Client: The target is an SsgA family sporulation/cell division regulator.

Its sequence is: MINLKTVGYANGVPIPTEMIFEGQDPYTIEFVFHHGGDTRWTFSKELLDDLENNDHTGDGDVQFELDEGTHTLSMAICSPEGFLVIEFDPCSVDEFLEEVNYSPEFAHATVEITDDEIYGWLGA

The starting minibinder is: MSRIKDVDVYRDEDGDVVVDVETEDGSYRFYLVRSVDKNGRVYLRAVDEKDGISVKIFKNDDGEIYVSIYEKKNLIYREKIA

The predicted pose of the binder on its target:
Amino acid sequence: MINLKTVGYANGVPIPTEMIFEGQDPYTIEFVFHHGGDTRWTFSKELLDDLENNDHTGDGDVQFELDEGTHTLSMAICSPEGFLVIEFDPCSVDEFLEEVNYSPEFAHATVEITDDEIYGWLGA
Amino acid sequence: MSRIKDVDVYRDEDGDVVVDVETEDGSYRFYLVRSVDKNGRVYLRAVDEKDGISVKIFKNDDGEIYVSIYEKKNLIYREKIA
């Protein structure tokens, strides 16, 4: 498990944030926001990975926007309770991704589903 | 998509791996195929996304098998199936 702490800002208000990767699900990232209670957002790692070649990722309730001119990574979150934009230092998120991408849990795992497993647990 | 009420994973008569998703507003059927991630892991993914819904079946390092469903990249369902 990789857990890095940073601070995001929503309208200038600091929001302590944990960025979490668990190797048991290598396709998923979780952000935990501490703002009077804990709010968790769990999303595909692709939303962060795709920022390498795009300034914007996502088209749903979680979207990211990288602004090179202001050196800001904005996370836009839409929920039934409202719309929130949290701004991060891009370097903090890059550091998190680098630590995940070079971790043994991500970089070197060679586990695969086999035909025997598909036949066995699906009742073929 | 509306709230997921049930997810069923099975193999049909043609041998295809199928995930049926029942929601409050309707049902979806996904056919899964083998895919390989950036690290050489073989997993199963839905051939076609429907309304931004994607489905994965994967095995983790502990040998547990999961089905995961995302709506526009947000994880909305995950279940250990083996």

Consultant: Every structure and binding effect discussed here is computed rather than measured.

Client: What happens with glutamine in place of the binder's Arg34?

Consultant: Predicted binding is reduced. Arg34, on strand 3, forms a salt bridge with target Asp115, whereas neutral glutamine only grazes target Ile118. Losing the charge pair probably contributes, although other contacts shift too. The starting sequence remains the working design.

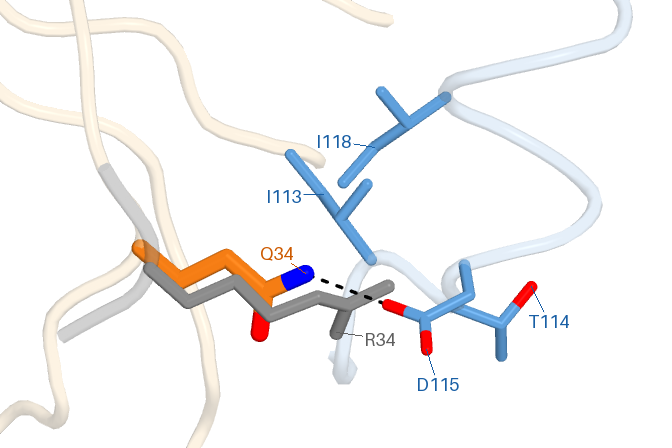
Glutamine (orange) in place of binder Arg34 (gray), with target Ile113, Thr114, Asp115 and Ile118 in blue. Only one of the repeated predictions is pictured each time, with dashes for its possible hydrogen bonds; the text counts only contacts that most of the models share.

Client: And phenylalanine in place of Val42?

Consultant: That reduces predicted binding, so valine stays. Both side chains rest against target Glu112 from strand 4, and the contacts don't explain the difference.

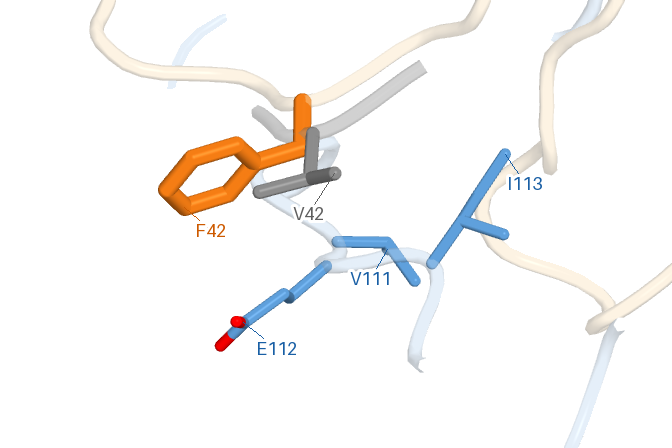
Phenylalanine in place of Val42, beside target Val111, Glu112 and Ile113.

Client: How about isoleucine in place of Val9, tyrosine in place of Arg78 and asparagine in place of Ile81?

Consultant: Binding is predicted to be reduced, and the variant is dropped. Binder position 9 still touches target Trp121 and Leu122, and position 81 still meets that tryptophan, though with a polar side chain. Tyr78 lies against target Asp25 but cannot make arginine's salt bridge. Lost charge or poorer hydrophobic packing could be responsible.

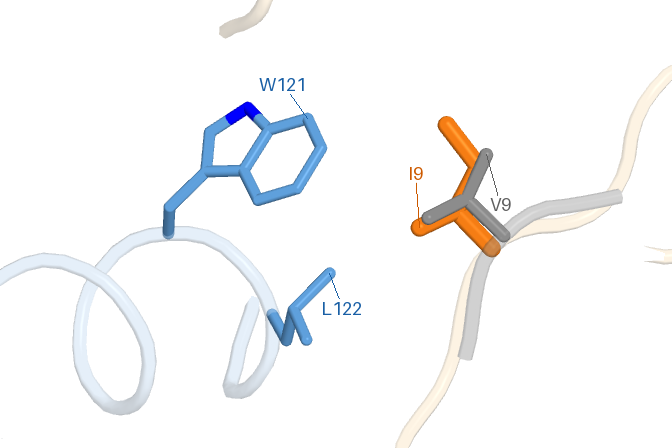
Isoleucine in place of Val9, with target Trp121 and Leu122.

Client: What does methionine in place of Leu75 do?

Consultant: It leaves predicted binding essentially unchanged. This strand 7 residue hydrogen-bonds to target Thr42 backbone to backbone, which may be why a similar side chain is tolerated. Methionine also reaches target Thr28, without evident benefit, so leucine stays.

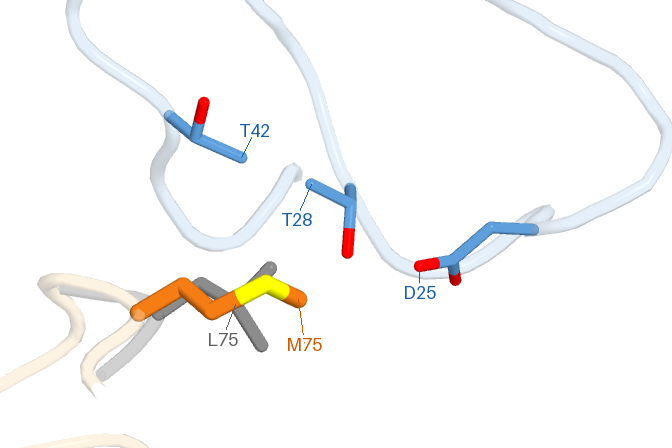
Methionine in place of Leu75, near target Asp25, Thr28 and Thr42.

Client: What about methionine in place of Arg11, isoleucine in place of Val17 and glutamate in place of Asp37?

Consultant: Predicted binding is greatly reduced, and the variant cannot be placed reliably on the target. In the working design, which stands, Arg11 hydrogen-bonds to target Tyr119, Val17 touches target Leu122, and Asp37 hydrogen-bonds to target Tyr27. Disrupting those bonds is a plausible cause, but no single mutation can be blamed.

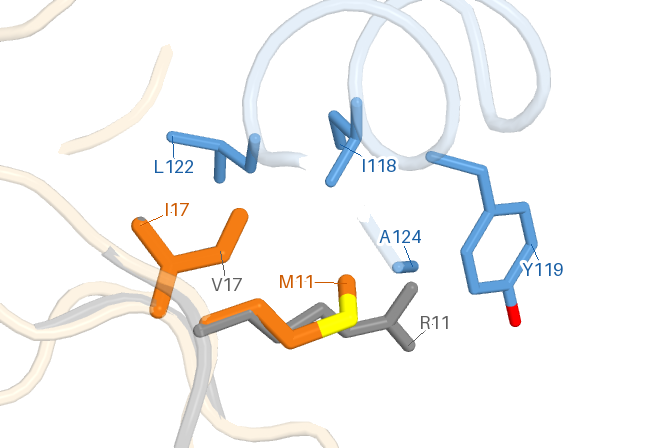
Methionine in place of Arg11 and isoleucine in place of Val17, overlaid on the earlier design's pose near target Ile118, Tyr119 and Leu122.

Client: And glutamine in place of Lys72?

Consultant: The prediction is reduced binding. This loop lysine lies against target Asp59 and Gly60, while glutamine reaches only the glycine. A long, positive side chain may suit that acidic spot better, and Lys72 is retained.

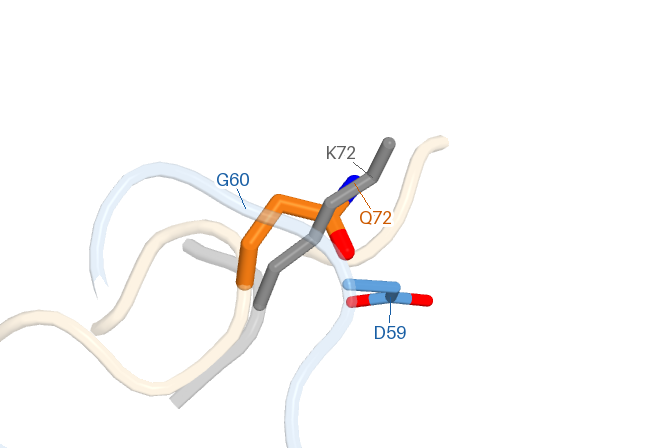
Glutamine in place of Lys72, with target Asp59 and Gly60.

Client: How does phenylalanine in place of Tyr70 fare?

Consultant: Predicted binding is improved. On strand 6, tyrosine hydrogen-bonds to the target's Thr28 and Tyr27 backbone and touches its Ser44. Phenylalanine gives up those bonds and sits against target Thr28 and Ser44. Perhaps the hydroxyl's bonds don't repay the cost of removing it from water. Phe70 joins the working design.

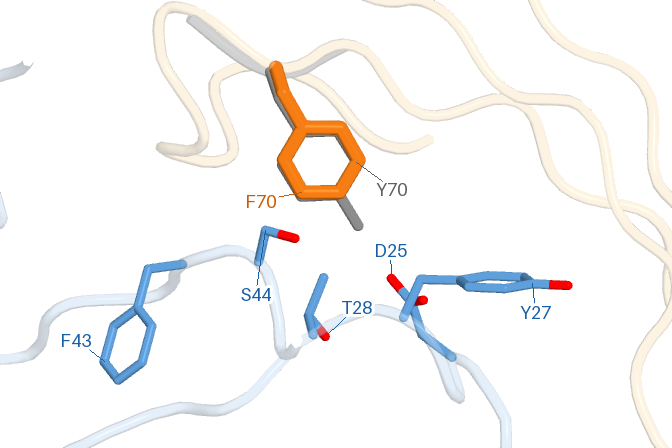
Phenylalanine in place of Tyr70, among target Tyr27, Thr28 and Ser44.

Client: What about serine in place of Met1, isoleucine in place of Val17 and arginine in place of Lys59?

Consultant: Together they sharply reduce predicted binding, and none is kept. Binder position 1 has no stable contact either way, and Ile17 gains packing against target Ile118 and Leu122. Arg59 preserves the salt bridge to target Glu117 but packs less against it. Elsewhere, hydrogen bonds to the backbone of target Phe106 and a salt bridge to target Asp50 disappear, so the harm may be indirect.

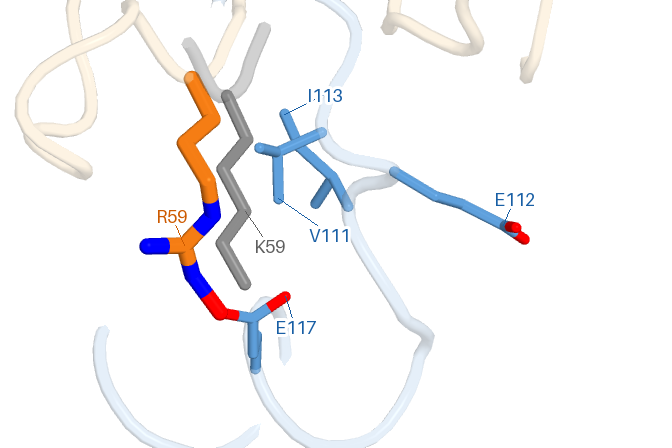
Arginine in place of Lys59, with target Val111, Ile113 and Glu117.

Client: And glutamate in place of Asn60, proline in place of Ile65 and phenylalanine in place of Tyr66?

Consultant: Predicted binding is greatly reduced, with no trustworthy bound arrangement, so the working design stands. Its Asn60 hydrogen-bonds to the backbone of target Gln24, which Tyr66 only brushes, and its Ile65 touches target Trp121. Proline could distort strand 6, and glutamate could be repelled by target Asp25, but these possibilities can't be separated.

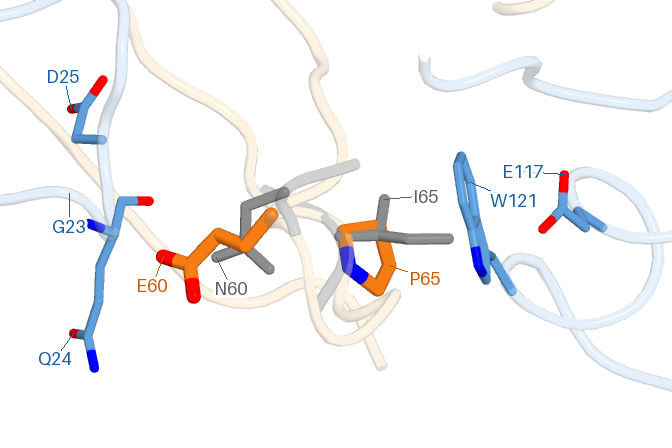
Glutamate in place of Asn60 and proline in place of Ile65, with target Gln24, Asp25 and Trp121.

Client: What comes of threonine in place of Val17, glutamine in place of Ile57 and glutamine in place of Arg78?

Consultant: A large reduction in predicted binding, and no dependable model of the complex. Binder Val17 skims target Ile118, Ile57 leans on target Trp121, and Arg78 bonds with target Asp25 and Thr28. Making hydrophobic strand positions polar while removing that charge may weaken both fold and interface. The variant is set aside.

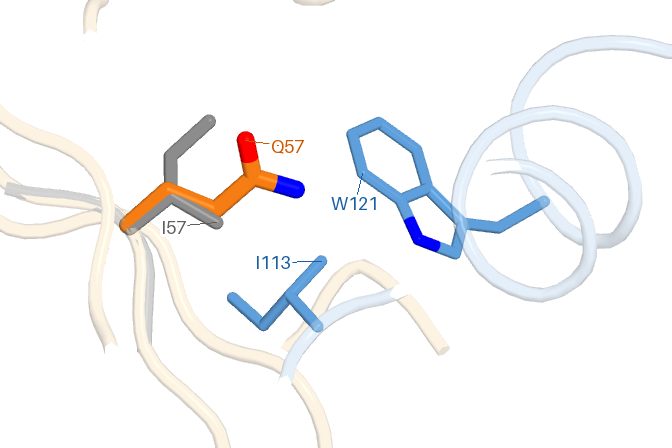
Glutamine in place of Ile57, overlaid on the earlier design's pose beside target Ile113 and Trp121.

Client: How about tyrosine in place of Phe58?

Consultant: Predicted binding is strongly reduced, so this variant isn't adopted. On strand 5, phenylalanine lies across target Asp25, Pro26 and Tyr27. Tyrosine trades the packing against that aspartate for a hydrogen bond. Meanwhile binder Asn39 loses its bond to target Phe106 and binder Lys38 changes partners, suggesting that the hydroxyl unsettles the wider fit.

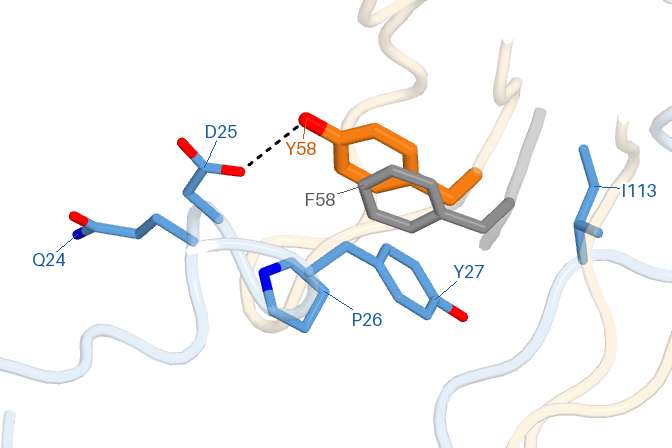
Tyrosine in place of Phe58, with target Asp25, Pro26 and Tyr27.

Client: And tyrosine in place of Phe58, with isoleucine in place of Ser68 and valine in place of Asn74?

Consultant: This combination improves predicted binding. Tyr58 now keeps phenylalanine's packing while hydrogen-bonding to the target's Asp25 and Gln24 backbone. Ile68 reaches target Tyr27, where serine has no lasting contact, and Val74 adds target Trp41 to the existing contact with target Val62. Since tyrosine alone does poorly, one or both companions make the difference, probably through hydrophobic packing. All three enter the working design.

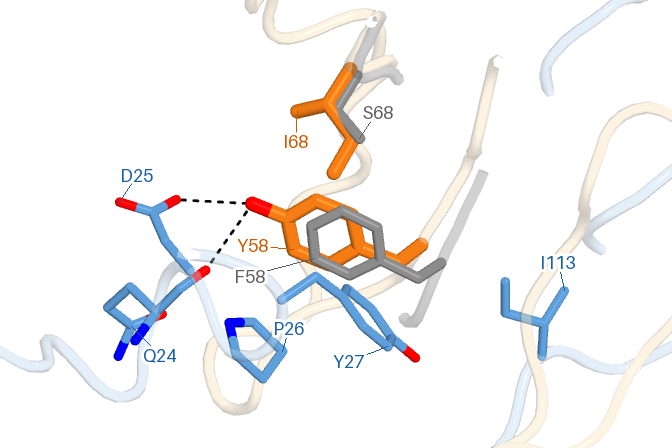
Tyrosine in place of Phe58 and isoleucine in place of Ser68, with target Gln24, Asp25, Pro26 and Tyr27.

Client: What does glutamate in place of Met1 do?

Consultant: Predicted binding is about unchanged. Methionine touches target Trp41 and Asp61 in the working design, while glutamate finds no regular partner, so those contacts seem dispensable. Met1 stays.

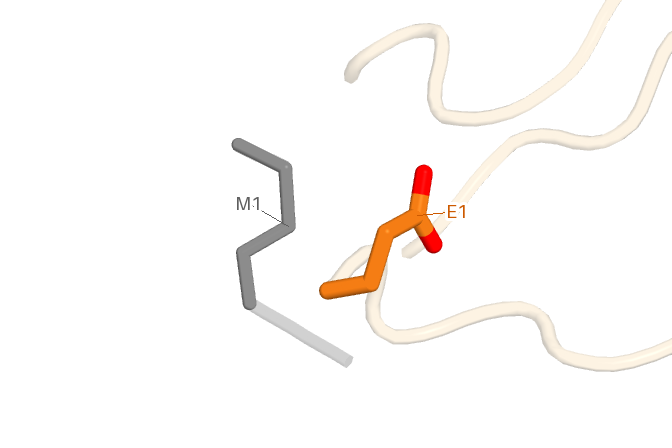
Glutamate in place of Met1, with the old binder overlaid on the new pose and no target residue close enough to show.

Client: And serine in place of Asn39?

Consultant: There is no real change in predicted binding. Serine still touches target Phe106 from its loop but loses asparagine's hydrogen bond to that residue's backbone. New contacts from binder Arg41 and Asp61 to target His108 may compensate. The working design keeps Asn39.

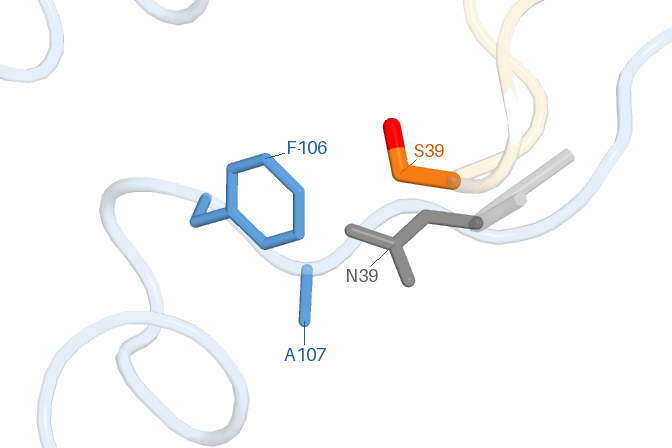
Serine in place of Asn39, beside target Phe106 and Ala107.

Client: What about tyrosine in place of Lys72, tyrosine in place of Leu75 and lysine in place of Arg78?

Consultant: Binding is predicted to be greatly reduced, and the variant is dropped. All three positions disengage, losing the target's Asp59 and Gly60, its Thr42 backbone and its Asp25, respectively. Bulky rings may prevent this edge of the binder from seating, though the lysine could also contribute.

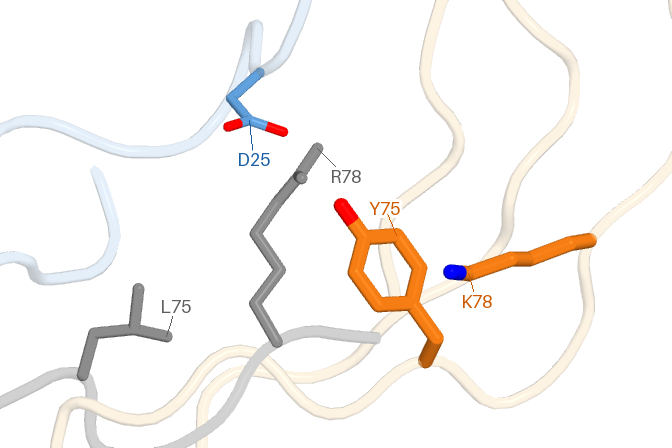
Tyrosine in place of Leu75 and lysine in place of Arg78, with target Asp25 and the old binder overlaid on the new pose.

Client: And aspartate in place of Asn39, glycine in place of Tyr58 and threonine in place of Ile65?

Consultant: They reduce predicted binding severely and aren't carried forward. Glycine loses tyrosine's bonds and nearly all its packing along target Gln24 to Tyr27. Asp39 loses the hydrogen bond to target Phe106, while Thr65 still meets target Trp121. The missing ring is a likely cause, but this variant doesn't isolate it.

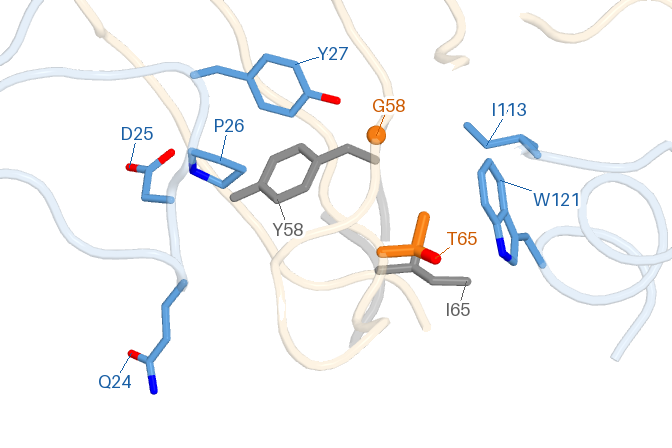
Glycine in place of Tyr58 and threonine in place of Ile65, with target Gln24 to Tyr27, Ile113 and Trp121.

Client: Which design comes out best overall?

Consultant: The one carrying Tyr58, Ile68, Phe70 and Val74. Its predicted binding is greatly improved over the start, and its interface is modelled with confidence.

Its sequence is: MSRIKDVDVYRDEDGDVVVDVETEDGSYRFYLVRSVDKNGRVYLRAVDEKDGISVKIYKNDDGEIYVIIFEKKVLIYREKIA

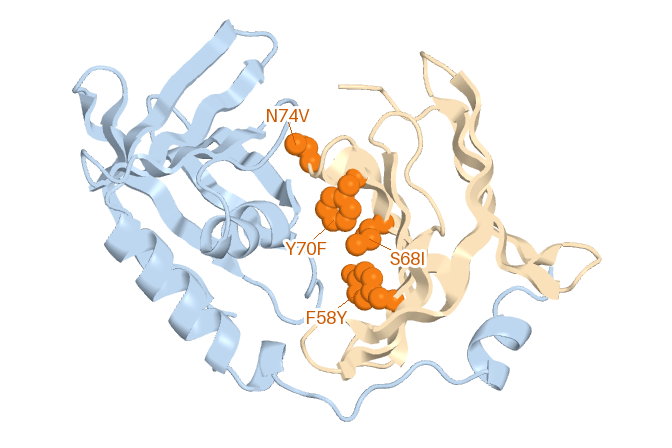
The final complex, with the target pale blue, the binder pale orange and side chains that differ from the start as orange spheres.

Client: So what does this target want from a binder?

Consultant: The predictions favor aromatic and hydrophobic packing around target Gln24 to Thr28. That means phenylalanine over tyrosine at binder position 70 and a ring at 58, where tyrosine is favored only alongside Ile68 and Val74, which reach target Tyr27 and Trp41. They also favor preserving the backbone pairing of binder positions 73 and 75 with target Ser44 and Thr42, with leucine or methionine at 75.

Single mutations support keeping positive Arg34 and Lys72. Combined mutations suggest, less firmly, keeping Arg78 opposite target Asp25 and hydrophobic side chains at 57 and 65 against target Trp121. Binder positions 1 and 39 appear more forgiving. The predictions disfavor phenylalanine at 42, and combinations that put proline or glycine in the contacting strands or tyrosines at 72 and 75.